A binder for this bacterial DUF4259 domain-containing protein must cover a surface where acidic side chains crowd around hydrophobic ones. Burying the greasy groups is favorable, but stripping water from their charged neighbors is costly unless the binder supplies polar partners. The starting design, a 76-residue minibinder, approaches this surface with its first and third helices.

Target sequence: MGSWGMEALESDEGLDLINWVEEQLQDDSTFDAESIVQRLSQHEDLFGFQGDEEFLYDNNVISLVELIIQKAAGKKITSSKQIDQLDGYRLTSIFSKKLQGRLQTIDDTHEWIMLFEGRAREKAKAYLIEITDKLRVVKTTA

Starting binder sequence: SYASLSHAELIRLLKDALRSGDARTFFDVADFVRREHPGERALQGRLNFLEKAFVNAHGKSPEAARLYAEYLRRRA

All structures and binding effects described here are computed, not measured in the laboratory.

## Design 1: K15L

For the K15L variant, predicted binding shows a gain over the starting design. In the binder's first helix, Lys15 only grazes the target's Glu53, Tyr57 and Glu111, whereas leucine settles against Tyr57 and Glu111. A compact hydrophobic group probably fills this space better than a flexible lysine. The swap is kept, and this design becomes the running best.

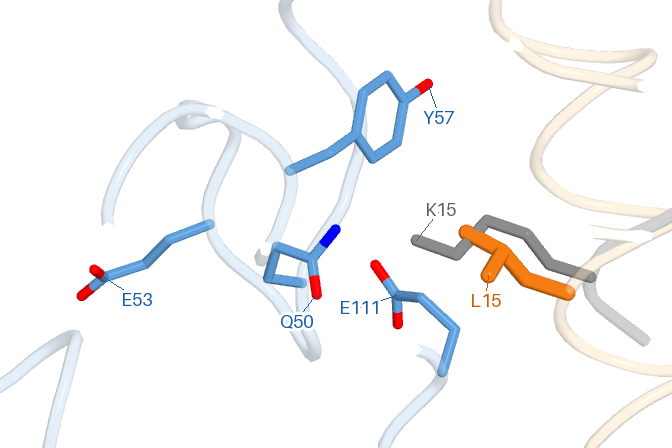
K15L near target Tyr57 and Glu111, with the old side chain gray, the new one orange and target residues blue. Here and below, any dashes link polar atoms that lie close in one sampled model; the text counts only contacts that most of the models share.

## Design 2: R19H+L43M

The R19H+L43M mutant should bind far less avidly than the running best. Arg19, in the first helix, forms a salt bridge with target Glu111, while Leu43, in the third, merely brushes target Asp45. The mutant yields no reliable model of the complex. Losing the ion pair is a plausible cause, but the two swaps cannot be separated here.

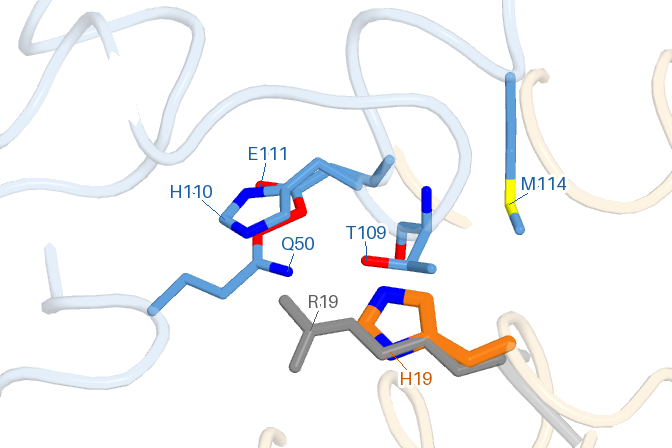
R19H beside target His110, Glu111 and Met114.

## Design 3: F49H

In the F49H variant, predicted recognition of the target is about equal to that of the running best. Phe49 of the binder's third helix lies against target Glu13, Asn59, Glu111, Trp112 and Leu115. Histidine only skims Glu13 and Leu115, although binder Ala53 gains contact with Glu111. The contacts do not explain why so little is lost, and phenylalanine stays.

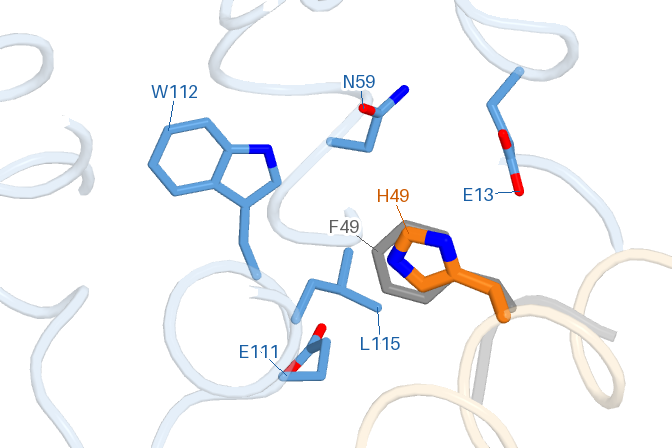
F49H among target Glu13, Trp112 and Leu115.

## Design 4: I11H+R46L

With I11H+R46L, the computed result is a loss relative to the running best. In the first helix, histidine gives up the contact of Ile11 with target Asp45 but adds a hydrogen bond to target Tyr57. In the third, leucine still meets Tyr57 but cannot make the hydrogen bond from Arg46 to target Asn59. Either swap could be responsible, and neither is kept.

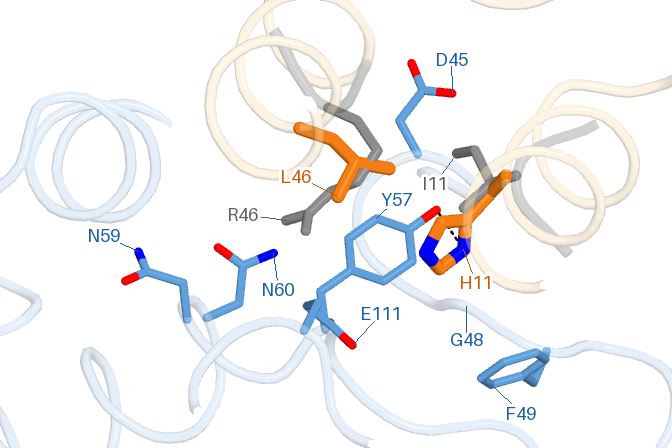
I11H and R46L around target Asp45, Tyr57 and Asn59.

## Design 5: H7A

The H7A mutant is expected to bind more avidly than the running best. His7, early in the first helix, hydrogen-bonds to target Asp45, which alanine scarcely reaches. Elsewhere, binder Arg19 gains contact with target His110. The hydrogen bond is evidently dispensable, perhaps because water serves the aspartate equally well. H7A is carried forward.

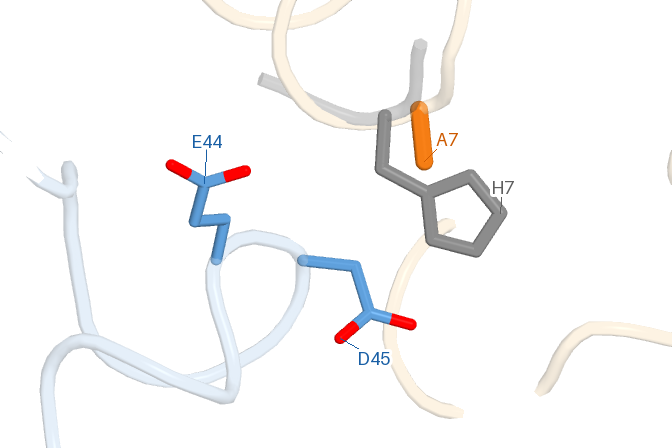
H7A next to target Glu44 and Asp45.

## Design 6: R12Y+R46Y

Modelled recognition is poorer in the R12Y+R46Y variant than in the running best. Arg12, in the first helix, rests on the target's Phe49, whereas Tyr12 finds no lasting partner. Tyr46 retains contact with target Tyr57 and hydrogen-bonds to Glu111 instead of Asn59. The binder shifts, gaining a salt bridge from its Lys52 to target Glu13 but losing one from its Arg19 to target Glu54. Removing two positive charges may be unfavorable on so acidic a surface.

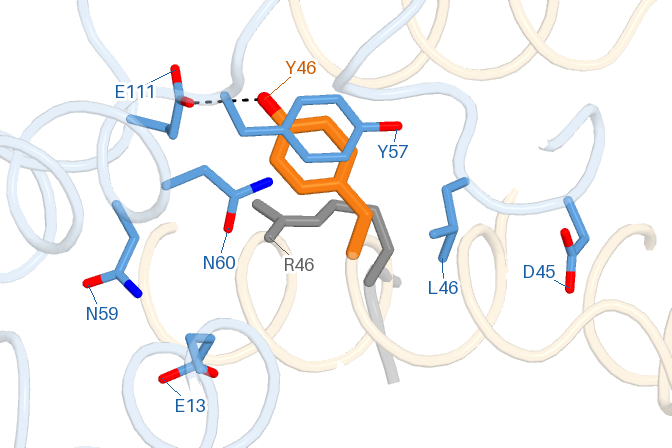
R46Y near target Tyr57, Asn59 and Glu111.

## Design 7: L18R

For L18R, predicted binding falls far below that of the running best. Leu18, in the first helix, nestles against target Glu111 and Met114, and with arginine no dependable binding arrangement emerges. Despite the nearby glutamate, a long charged group probably suits the space beside the methionine poorly.

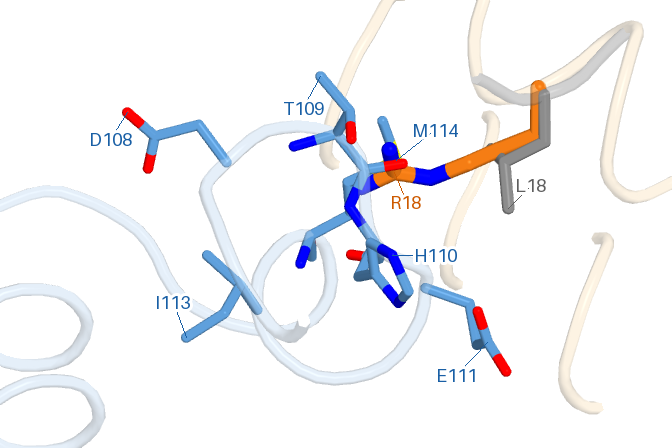
L18R laid onto the earlier design's pose, beside target Glu111 and Met114.

## Design 8: F49N

The F49N mutant should bind less avidly than the running best. Asparagine hydrogen-bonds to target Glu13 but abandons the phenylalanine's contacts with Asn59, Glu111 and Leu115. Binder Arg46 also loses its hydrogen bond to Asn59. Since histidine is tolerated here, the position may favor a flat aromatic ring over a small amide.

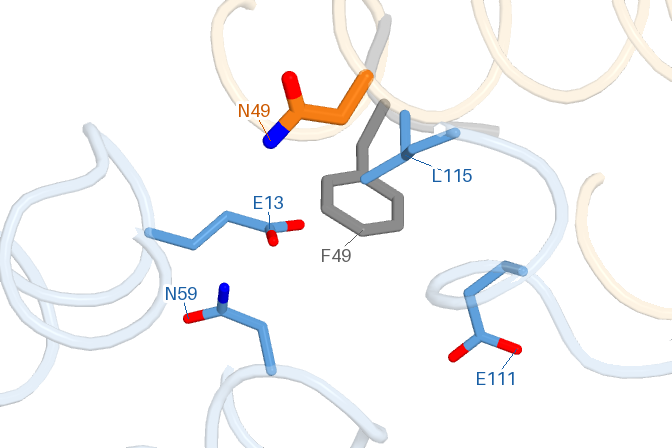
F49N among target Glu13, Asn59, Glu111 and Leu115.

## Design 9: L15F

In the L15F variant, recognition is predicted to be poorer than in the running best. Phenylalanine meets the same target residues as leucine, namely Phe49, Tyr57 and Glu111, while binder Arg19 loses touch with target His110. Hydrophobicity alone seems insufficient, and the rigid ring may fit less comfortably than leucine.

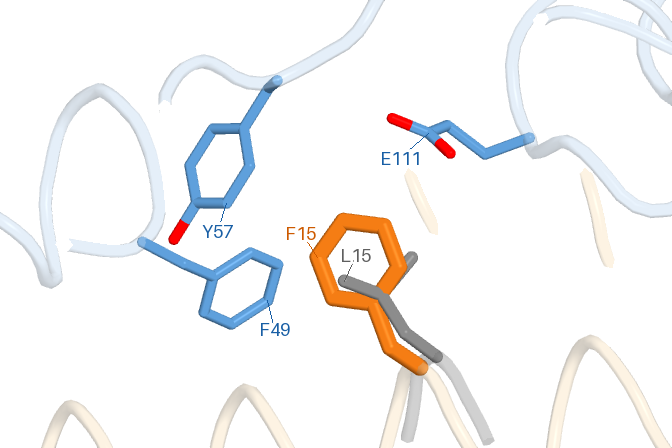
L15F against target Phe49, Tyr57 and Glu111.

## Design 10: A53V

The computed result for A53V is a loss relative to the running best. Ala53, in the third helix, sits just within reach of target Glu111, Met114 and Leu115, and valine presses on all three. However, binder Phe49 parts from target Asn59, and binder Leu50 from Glu111. The branched side chain may prop the helix away from the surface.

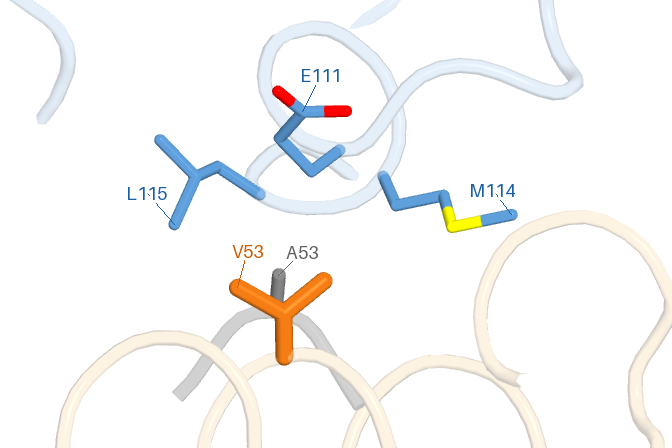
A53V facing target Glu111, Met114 and Leu115.

## Design 11: L43Y+R46D

The L43Y+R46D mutant is expected to bind far less avidly than the running best. Leu43 has no persistent target partner, whereas Arg46 engages target Tyr57 and Asn59. The mutant cannot be placed on the target with confidence. Repulsion between the new aspartate and the acidic surface is a likely cause, though the tyrosine may contribute.

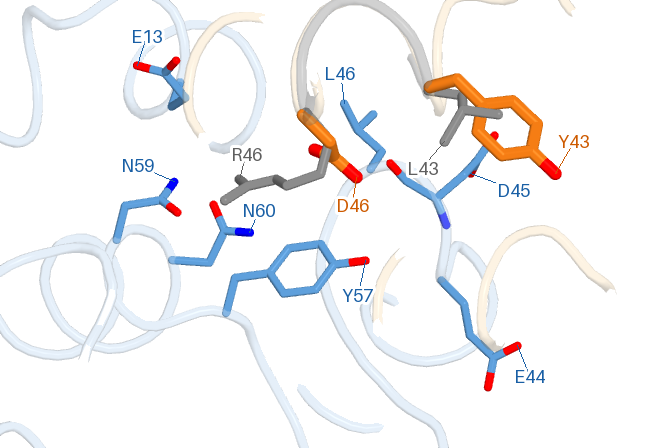
L43Y and R46D laid onto the earlier design's pose, near target Asp45, Tyr57 and Asn59.

## Design 12: A42M+A57S

In the A42M+A57S variant, predicted recognition is improved over the running best. Both positions lie in the third helix. Ala42 contacts only target Leu46, while the longer methionine also reaches Asp16 and Phe47. Ser57 preserves the alanine's contact with target Met114 and adds hydrogen bonds to that residue's backbone and to Arg121. Binder Arg41 also gains a salt bridge with Asp16. Wider packing and new polar bonds could both help, and the swaps are kept together.

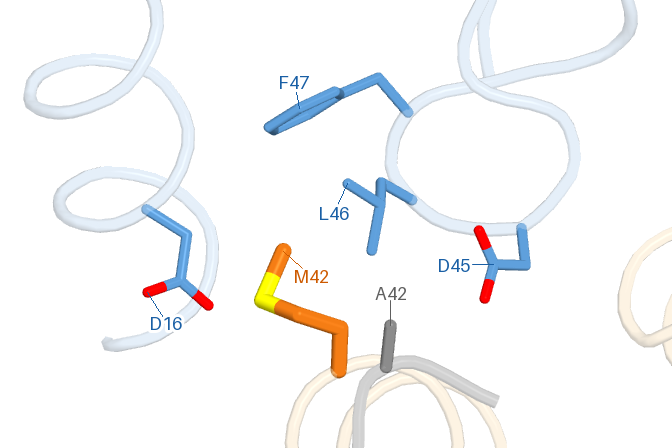
A42M beside target Asp16, Leu46 and Phe47.

## Design 13: R19L+A53V

For R19L+A53V, the prediction is a large loss relative to the running best. Leu19 trades the arginine's salt bridges with target Glu54 and Glu111 for contact with Met114. Val53, like alanine, meets target Met114 and Leu115. The binder shifts, and its Arg12 loses a salt bridge with target Asp52. Valine is already unfavorable alone, so the missing charge cannot take all the blame.

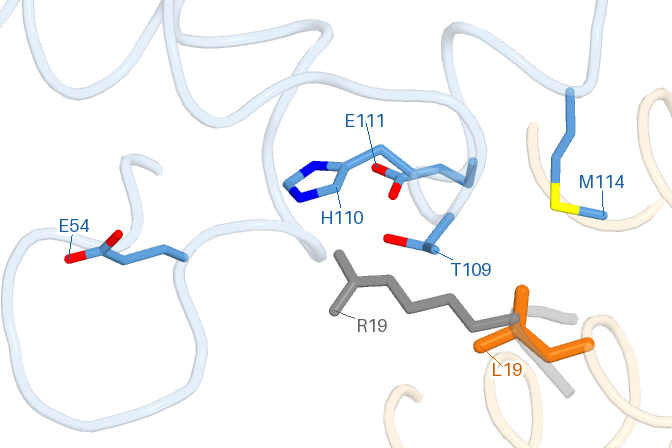
R19L near target Glu54, Glu111 and Met114.

## Design 14: R19F

The R19F mutant should bind much less avidly than the running best. The ring lies against target His110, Glu111 and Met114, but both of the arginine's salt bridges disappear, as does the hydrogen bond from binder Ser57 to target Arg121. This single swap suggests that packing cannot replace positive charge at position 19.

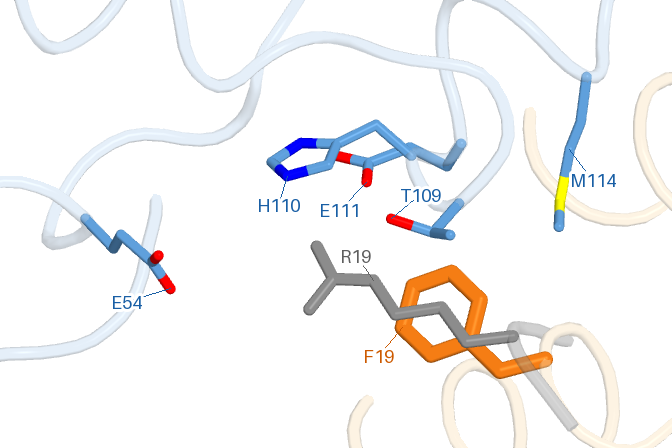
R19F among target Glu54, His110, Glu111 and Met114.

## Design 15: L15R

Modelled recognition is poorer in the L15R variant than in the running best. Arginine retains the leucine's contacts with target Phe49 and Glu111 and forms salt bridges with Glu54 and Glu111, but it also approaches the positive Arg102 of the target. Repulsion and the cost of burying charge may outweigh the new pairs, consistent with leucine outperforming lysine here.

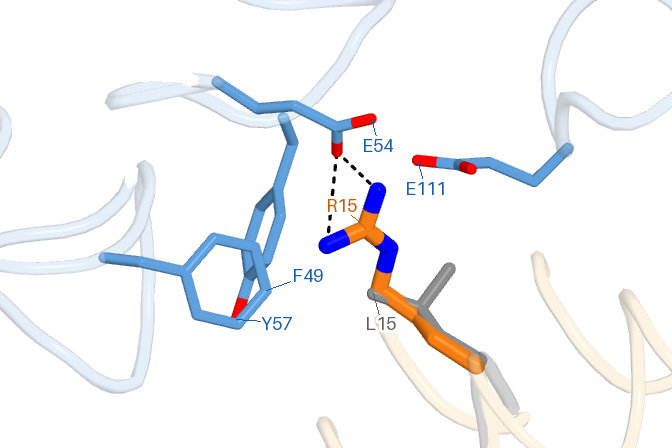
L15R near target Phe49, Glu54 and Glu111.

## Design 16: G45S+L50K

With G45S+L50K, predicted binding shows a gain over the running best. In the third helix, Gly45 grazes target Glu13, and serine similarly brushes Asp12 and Glu13. Lys50 converts the leucine's nonpolar contact with target Glu111 into a salt bridge, while binder Arg19 relinquishes that glutamate. Binder Arg46 leaves target Tyr57 and Asn59 for a salt bridge with Asp16 and a hydrogen bond to the Leu46 backbone. Better charge pairing may explain the gain, although serine could also steady the helix. Both swaps are kept.

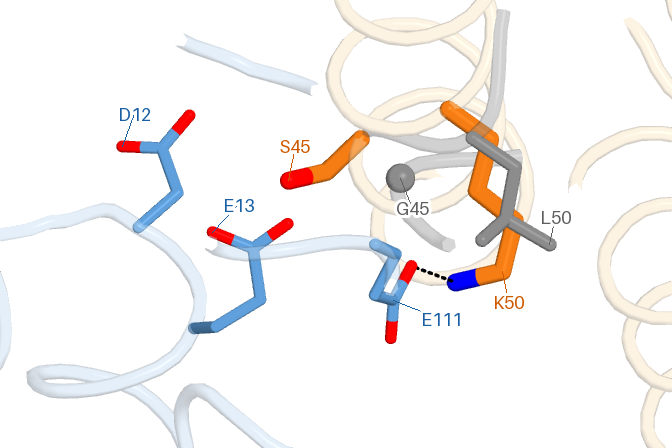
G45S and L50K facing target Asp12, Glu13 and Glu111.

## Design 17: R19H

The R19H mutant is expected to bind far less avidly than the running best. Arg19 now pairs with target Glu54, whereas the shorter, largely neutral histidine only skirts Thr109, His110, Glu111 and Met114. The arginine's reach and charge appear to matter even with Lys50 attending to Glu111.

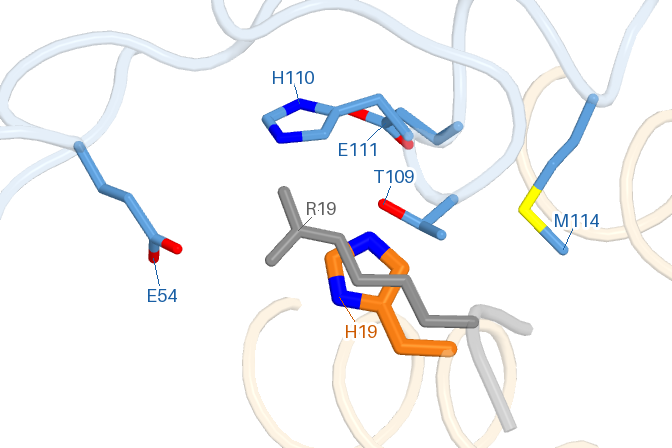
R19H near target Glu54, Thr109 and His110.

## Design 18: I11V

In the I11V variant, predicted recognition roughly equals that of the running best. Both side chains rest against target Tyr57, so the extra carbon of isoleucine seems to add little. With no clear gain, Ile11 remains.

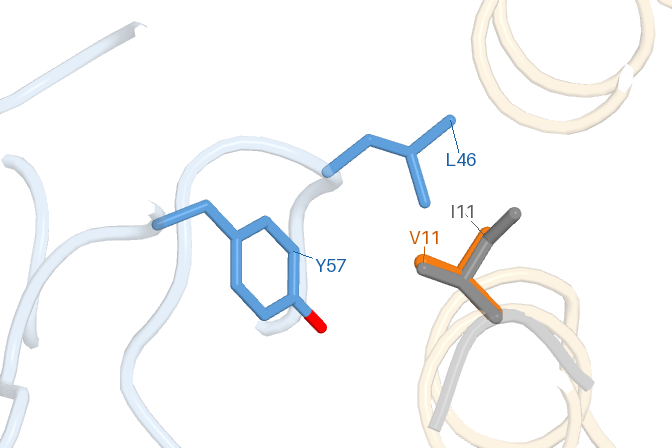
I11V beside target Leu46 and Tyr57.

## Design 19: S57N

For S57N, the computed result is a large loss relative to the running best. Like serine, asparagine touches target Met114 and hydrogen-bonds to its backbone and to Arg121, but binder Ala53 loses contact with target Leu115. Crowding by the larger side chain is possible, though the contacts hardly account for so steep a drop.

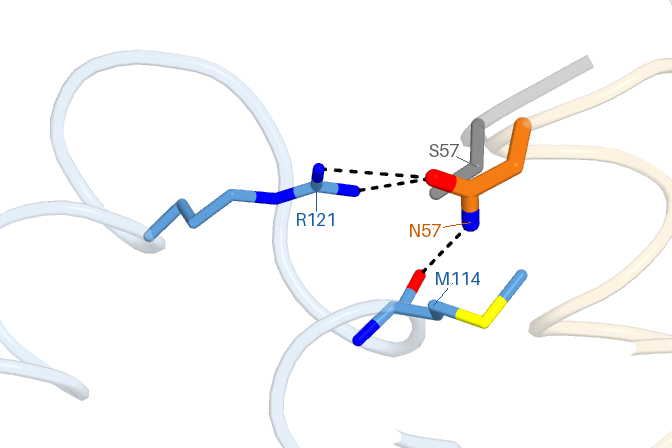
S57N next to target Met114 and Arg121.

## The resulting binder

The best design overall is design 16, which carries H7A+K15L+A42M+G45S+L50K+A57S. It is predicted to bind far better than the starting design, and its interface is modelled with confidence.

Final binder sequence: SYASLSAAELIRLLLDALRSGDARTFFDVADFVRREHPGERMLQSRLNFKEKAFVNSHGKSPEAARLYAEYLRRRA

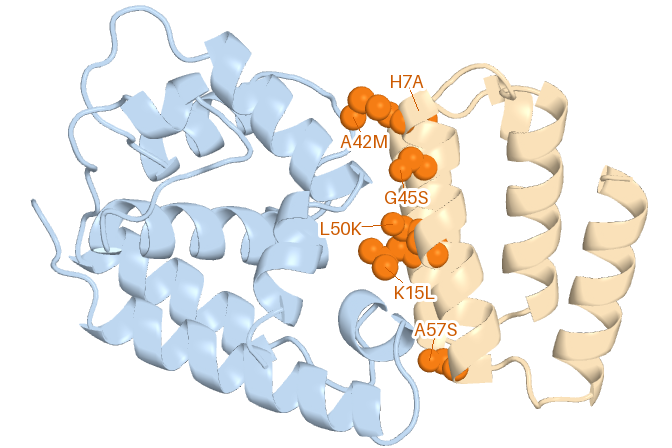
The final complex, with the target pale blue, the binder pale orange and side chains that differ from the start as orange spheres.

The predictions favor closely fitted nonpolar side chains flanked by positive charges. In the binder's first helix, this means isoleucine or valine at 11 and leucine at 15 against target Tyr57, leucine at 18 against Met114, and arginine at 19 reaching Glu54. Alanine suffices at 7. In the third helix, they favor an aromatic ring at 49 and small residues at 53 and 57, near target Met114 and Leu115. Met42 against target Leu46 and Phe47, Ser45, Lys50 paired with target Glu111, and Ser57 bonded to target Arg121 belong to favored pairs of swaps, so their individual worth is unresolved. Arg46, which joins Arg41 at target Asp16, also seems worth keeping, though it is only ever replaced alongside another residue. The predictions disfavor uncharged replacements at 19, charge at 15 or 18, a ring at 15, asparagine at 49, valine at 53 and asparagine at 57.